**Scientist:** The target is the sulfur acceptor for SufS cysteine desulfurase from Candidatus Karelsulcia muelleri.

Target sequence: MKTLLKKEQRTLILLYYLKKKKILYNYLITLGNKINFYKPKFINKKNILNGCKSQLWLGFLYKKRKIYVFSYSNSILIMGFSFLITKIYSNNFPIDIINHKTSLSYNSLLSELFSYNRTNTIKFILNKIKQEALKYLI

Starting minibinder sequence: DEDEFEEYMKKLNERMRKQLENDLEIIKKGGFSKKERKKIFEALKDLFGDDDEKFEEILRKSYKEIIN

Structure prediction before any mutation:
């Protein structure tokens, strides 16, 4: 099983090379379209950052002492990049999530995405994931 | 609830396998150097390879084509 840190580092490497070839946004759109098939009942609604045009839902499941994270959005771009974040954090013990010091919100590549698509979206997702992980430490 | 979760995961995994196949084509046709293809392939392997034997099969079949 790959660690949370390793999954994060590998995801950033992938995004770096997609940006280098100027296909990052097309990749995220393609990804979002492939995984956007319905909003399952176990994904809870989360508020959308400014502008009522897009919504982001997060869902969580706790099985075998590991947390699984799911997202849904009516924005295909948000669906794509939020999915990558959920993939990094899913299948991890709560303590590993809580102790992880992410570089996602400080990465210059993702800073460009944040400016273009919702500067606070990634921080919102990460905060909700950690809040959920805290529920399982007691 | 558990049945809905399993159904959702089955559909999601099917779509993700198609996405992995697309990702591998991007590597092959994207004008990346051999060194770059190796780094990207290892990233895809770490992201997809632990969750499903079908993902591992796709990665294994593509290895020589991508790296060489």
């Amino acid at each position: 099983m790959k660690t949370l840190l390793k999954k994060e580092q590998r995801t950033l490497i992938l995004l770096y090379y997609l940006k280098k070839k100027k296909i990052l946004y097309n990749y995220l759109i393609t990804l979002g379209n492939k995984i956007n098939f319905y909003k399952p009942k176990f994904i809870n609604k989360k508020n959308i950052l400014n502008g009522c045009k897009s919504q982001l839902w997060l869902g969580f499941l706790y099985k075998k002492r590991k947390i699984y994270v799911f997202s849904y959005s009516n924005s295909i771009l948000i669906m794509g990049f939020s999915f990558l974040i959920t993939k990094i954090y899913s299948n991890n013990f709560p303590i590993d999530i809580i102790n992880h010091k992410t570089s996602l919100s400080y990465n210059s590549l993702l800073s460009e995405l944040f400016s273009y698509n919702r500067t606070n979206t990634i921080k919102f997702i990460l905060n909700k994931i950690k809040q959920e992980a805290l529920k399982y430490l007691i | 609830d558990e049945d809905e979760f399993e159904e959702y995961m089955k559909k999601l995994n099917e779509r993700m396998r198609k996405q992995l196949e697309n990702d591998l084509e991007i590597i092959k046709k994207g004008g990346f150097s051999k060194k770059e293809r190796k780094k990207i392939f290892e990233a895809l392997k770490d992201l997809f390879g632990d969750d499903d034997e079908k993902f591992e099969e796709i990665l294994r079949k593509s290895y020589k084509e991508i790296i060489n």

All structures and binding outcomes here are computed predictions, not measurements.

The first mutant has I to W at position 40 and D to Q at position 50. Binder I40, in helix 2, rests on target Y17, while loop residue D50 grazes target M1 and K2. What happens?

**Colleague:** Predicted binding is reduced. W40 reaches target L14, Y17 and L18, and Q50 brushes target K7 and N91, but helix 1 loses contacts. The large ring may shift the binder, though either replacement could be responsible.

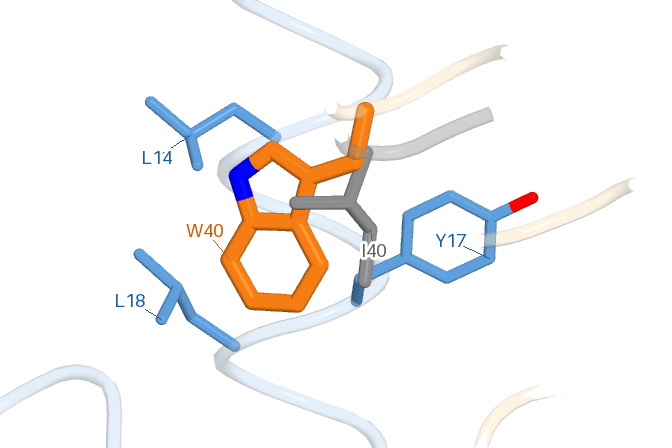
I to W at position 40, with the old side chain gray, the new one orange, and target L14, Y17 and L18 blue. Dashes in these pictures mark polar contacts in a single prediction; the text goes by what most predictions agree on, which may be fewer bonds.

**Scientist:** Binder Q19, in helix 1, lies against target L31 and K34 and hydrogen bonds to the latter. What about Q to D at position 19?

**Colleague:** It scores far below the baseline, and the model cannot place the binder reliably. Aspartate may be too short to keep those contacts, and its charge may sit badly beside a leucine.

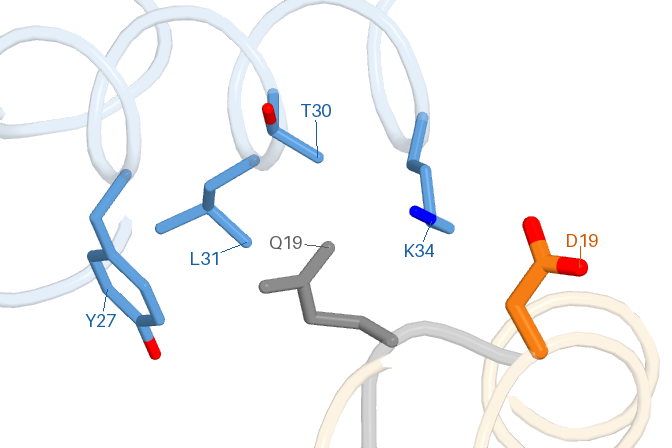
Q to D at position 19, overlaid on the earlier pose, with target Y27, T30, L31 and K34.

**Scientist:** And D to V at position 23? That helix 1 aspartate touches target Y27 and hydrogen bonds to it.

**Colleague:** The modelled interaction gets much weaker, with no dependable structure for the complex. Valine's side chain cannot hydrogen bond, which suggests the polar link to target Y27 matters.

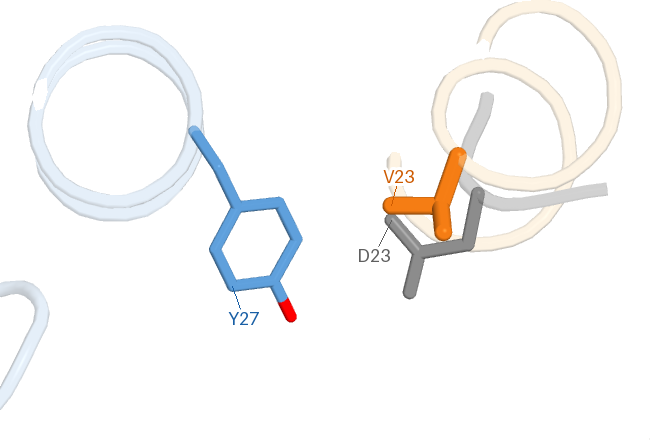
D to V at position 23, with target Y27.

**Scientist:** Next come Y to V at position 8 and A to D at position 43. In helix 1, Y8 nestles among target F37, Y38, P40, F42 and F70; in helix 2, A43 meets target R10.

**Colleague:** By the model, this mutant is far less likely to bind, and its placement is uncertain. Removing the ring from an aromatic patch is a plausible cause, but the aspartate may contribute.

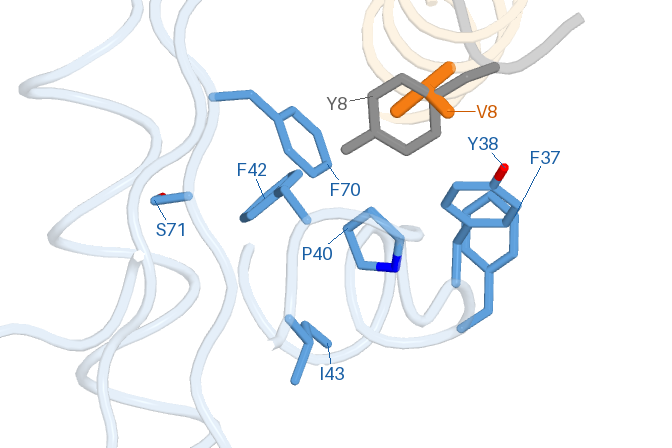
Y to V at position 8, with target F37, Y38, P40, F42 and F70.

**Scientist:** What does A to V at position 43 do alone, beside target R10?

**Colleague:** Predicted binding is essentially unchanged, so alanine stays. V43 touches target R10 and I13, while binder F5 leaves target K63. There seems to be room for a little more bulk, without benefit.

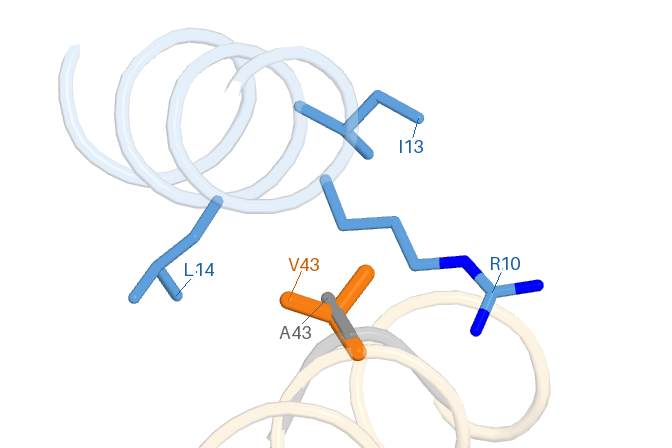
A to V at position 43, with target R10, I13 and L14.

**Scientist:** And A to Y at position 43, at that same contact?

**Colleague:** That scores below the baseline. Y43 spreads over target R10, T11 and L14, and binder I26 picks up target Y27. The added contacts don't explain the drop; perhaps the ring crowds a site suited to small residues.

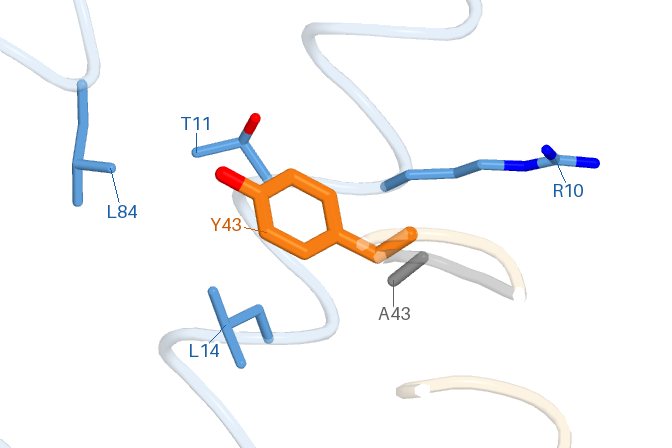
A to Y at position 43, with target R10, T11, L14 and L84.

**Scientist:** Consider Q to N at position 19 with D to Q at position 46. Binder Q19 hydrogen bonds to target K34, and D46, in helix 2, forms salt bridges with target K2 and R10.

**Colleague:** The pair is computed to be unfavorable. N19 still touches target L31 and K34 but lacks the hydrogen bond. Q46 lies against target K6, K7 and R10 without salt bridges. Shorter reach, lost charge or both could account for it.

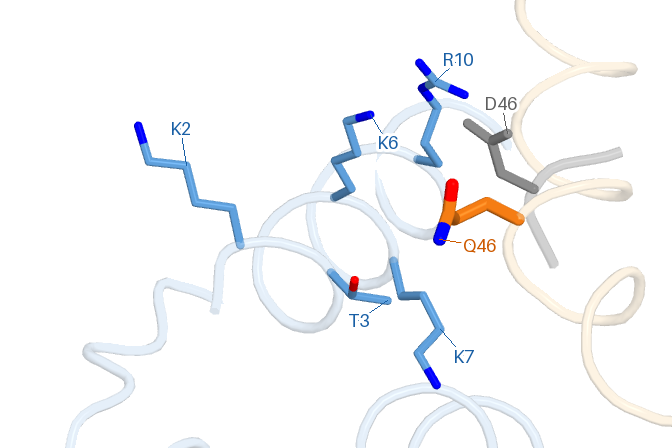
D to Q at position 46, with target K2, K6, K7 and R10.

**Scientist:** Binder E36, in helix 2, leans on target Y17 and forms a salt bridge with target K20. How does E to Q at position 36 fare?

**Colleague:** Predicted binding is improved, and this becomes the baseline. Q36 keeps target Y17 and gives up the salt bridge. Binder D46 gains target K7, while helix 1 sheds some contacts. A neutral amide may sit more comfortably against the ring, but the contacts offer no clear explanation.

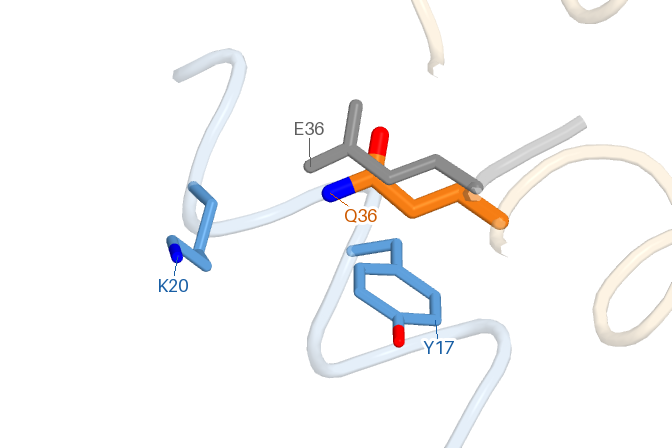
E to Q at position 36, with target Y17 and K20.

**Scientist:** Now K to D at position 39 and L to I at position 47, both in helix 2. K39 touches target Y17; L47 touches target L84 and has a backbone hydrogen bond with target K87.

**Colleague:** The modelled interaction gets stronger, and both are carried forward. D39 contacts target I13 and Y17, hydrogen bonding to the tyrosine, while I47 sits against target L84 and K87. Binder K45 also gains a backbone hydrogen bond to target K2. The new bonds or isoleucine's branched shape may help, but neither replacement can take sole credit.

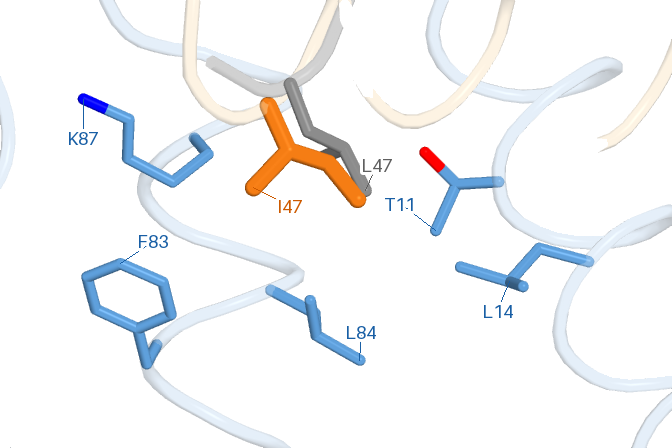
L to I at position 47, with target L14, F83, L84 and K87.

**Scientist:** What about M to F at position 16 with D to Y at position 50? M16, in helix 1, contacts target F83, and binder D50 now just skims target N91.

**Colleague:** This mutant scores below the baseline. F16 meets target I35 and F83, Y50 hardly reaches target M1, and the bond from binder K45 disappears. The rigid phenyl ring may fit poorly, or the loop may miss its negative charge.

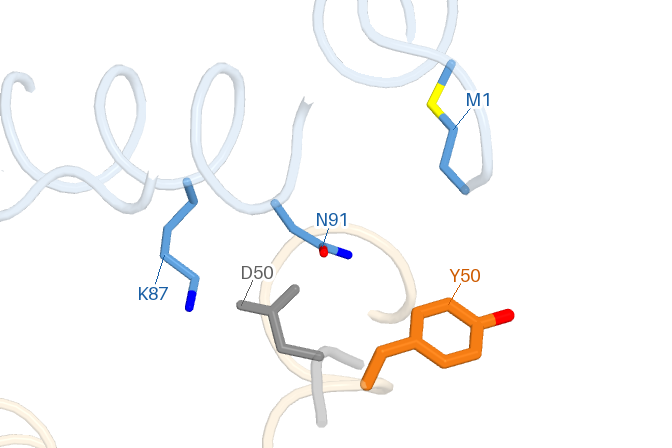
D to Y at position 50, with target M1, K87 and N91.

**Scientist:** Binder D39 touches target I13 and hydrogen bonds to target Y17. What follows from D to W at position 39?

**Colleague:** Predicted binding is reduced. W39 retains only target I13. Losing the tyrosine contact and its hydrogen bond probably outweighs a new salt bridge between binder E42 and target R10.

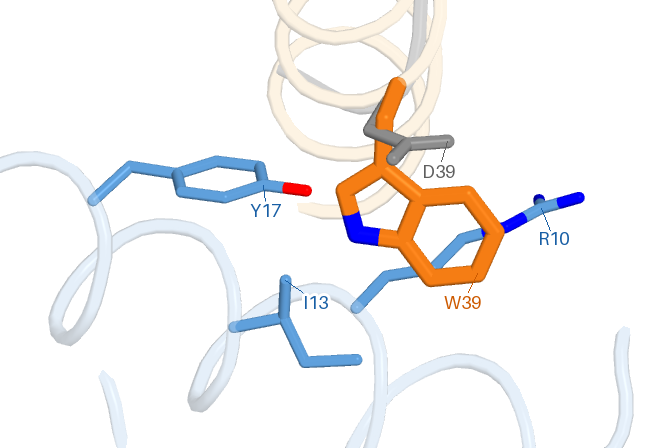
D to W at position 39, with target R10, I13 and Y17.

**Scientist:** Take Y to F at position 8 with Q to Y at position 36. Binder Y8 currently touches target F37, P40 and F42, and binder Q36 touches target Y17.

**Colleague:** Together they weaken the modelled interaction. F8 adds target Y38 and F70, and Y36 stays on target Y17. Elsewhere, binder K11, I26 and I40 lose target Y38, Y27 and L14, respectively. Those losses may matter, but I can't separate the missing hydroxyl at 8 from the added bulk at 36.

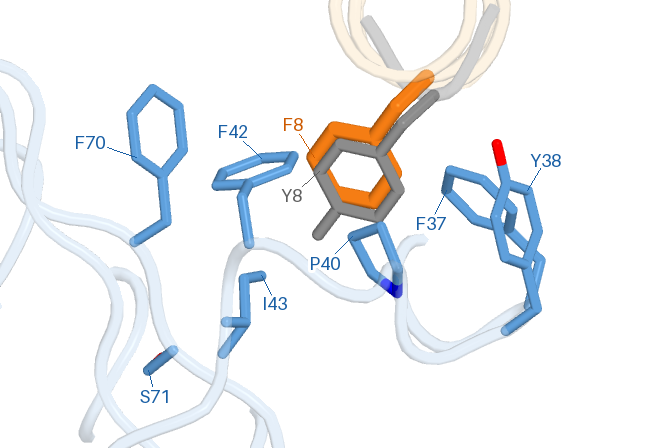
Y to F at position 8, with target F37, Y38, P40, F42 and F70.

**Scientist:** Another mutant has F to Y at position 32 and K to D at position 45. Loop residue F32 lies against target Y17 and K21, and binder K45 has its backbone bond to target K2.

**Colleague:** It is computed to be strongly unfavorable, and no reliable arrangement emerges. The hydroxyl might disturb the loop's fit, or aspartate, a poor helix former, might unsettle helix 2.

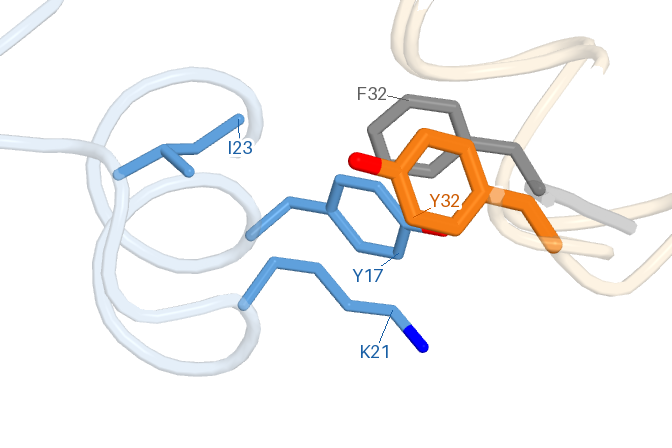
F to Y at position 32, with target Y17, K21 and I23.

**Scientist:** And M to L at position 16, where methionine contacts target F83?

**Colleague:** It scores above the baseline and replaces it. L16 touches target I35 and F83, binder Y8 gains target I43, and binder Q19 recovers its hydrogen bond to target K34. Phenylalanine reaches the same hydrophobic pair, so leucine's advantage may lie in a compact shape that helps helix 1 settle.

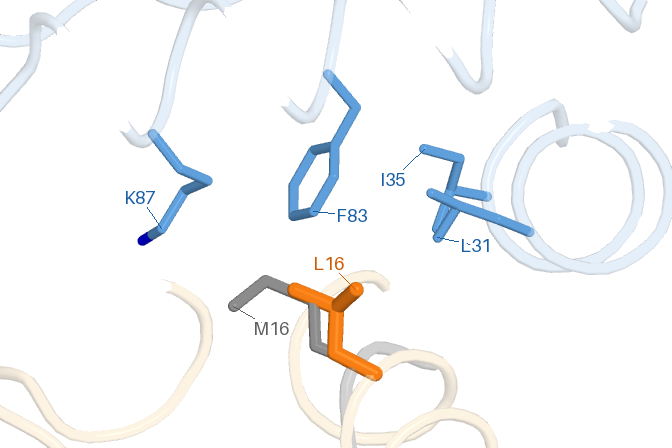
M to L at position 16, with target L31, I35, F83 and K87.

**Scientist:** Binder Y8 now sits among target F37, Y38, P40, F42 and I43. What about Y to L at position 8?

**Colleague:** The model makes that less likely to bind. L8 keeps only target F37 and Y38, and binder E4 trades its hydrogen bond to the backbone of target K41 for a salt bridge. Leucine apparently cannot cover this patch as a broad ring does.

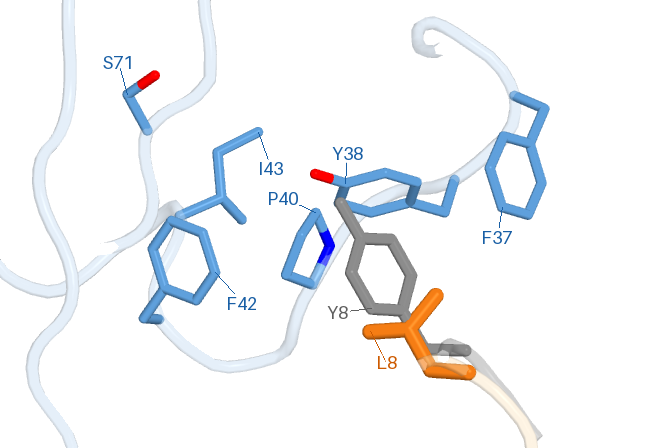
Y to L at position 8, with target F37, Y38, P40, F42 and I43.

**Scientist:** How about I to G at position 47, where isoleucine rests on target L84?

**Colleague:** Predicted binding is sharply reduced. G47 makes only a backbone hydrogen bond to target K87, and hydrogen bonds to target K21 and K34 vanish elsewhere. Glycine likely leaves a hydrophobic gap and may loosen the helix.

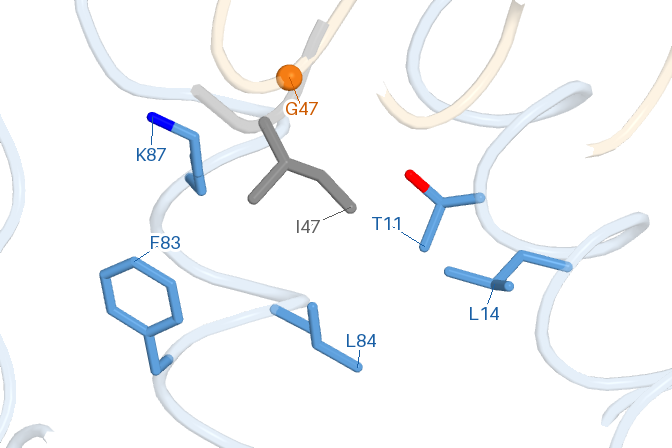
I to G at position 47, with target L14, F83, L84 and K87.

**Scientist:** Binder E7, in helix 1, only grazes target Y38. What does E to D at position 7 do?

**Colleague:** It scores about level with the baseline, so glutamate stays. D7 also grazes target Y38, and the salt bridge to target K87 passes from binder D50 to D51. A shorter acid at the interface's edge seems to matter little.

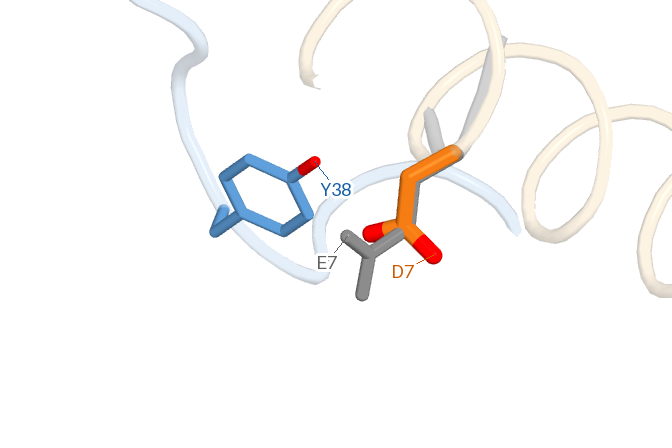
E to D at position 7, with target Y38.

**Scientist:** Then there is A to Q at position 43 with D to P at position 46. A43 touches target R10 and L14; D46 touches target K7 and forms a salt bridge with target R10.

**Colleague:** The modelled interaction gets far weaker, leaving no trustworthy placement. Proline removes the charge and probably distorts helix 2, while glutamine may crowd its site.

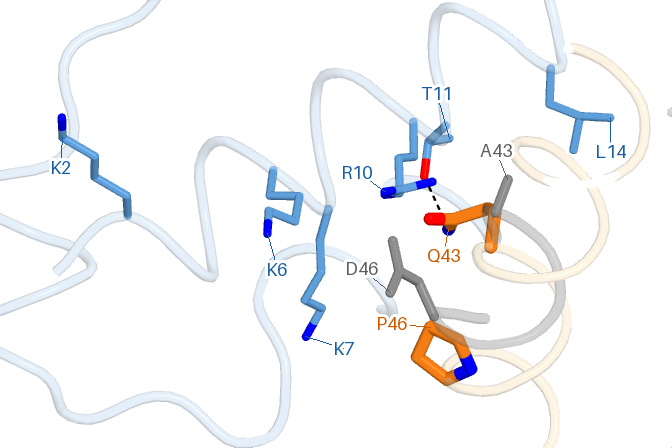
A to Q at position 43 and D to P at position 46, with target K2, K7, R10 and L14.

**Scientist:** Which design is best overall?

**Colleague:** The one with M to L at position 16, E to Q at position 36, K to D at position 39 and L to I at position 47. Its predicted binding is greatly improved over the start, and the model is confident in its interface.

Final sequence: DEDEFEEYMKKLNERLRKQLENDLEIIKKGGFSKKQRKDIFEALKDIFGDDDEKFEEILRKSYKEIIN

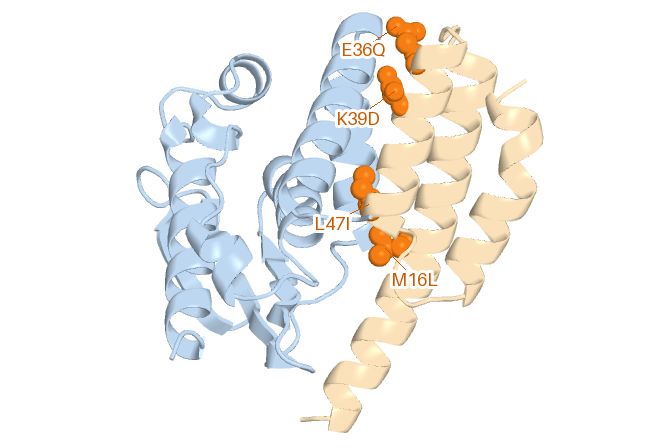
The whole final complex, with the target pale blue, the binder pale orange and side chains that differ from the start as orange spheres.

**Scientist:** So what does this target want from a binder?

**Colleague:** Along helix 1, the predictions favor tyrosine at 8 for the patch around target F37, P40 and F42, and leucine at 16 against target I35 and F83. They also favor hydrogen bonding side chains: glutamine at 19 for target K34 and aspartate at 23 for target Y27.

Around target Y17, the preferred design has F32, a neutral Q36, a hydrogen bonding D39 and I40. Further along, it has a small residue at 43, an acid at 46 for target R10, and an aliphatic side chain at 47 for target L84. The evidence for 32, 40 and 46 comes from paired replacements, as does the gain at 39 and 47.

The predictions argue against shrinking 8, 19 or 47, removing the hydrogen bond at 23, and putting large rings at 39 or 43. Less certainly, they disfavor tryptophan at 40 and proline at 46. Extra contacts alone do not reliably improve predicted binding.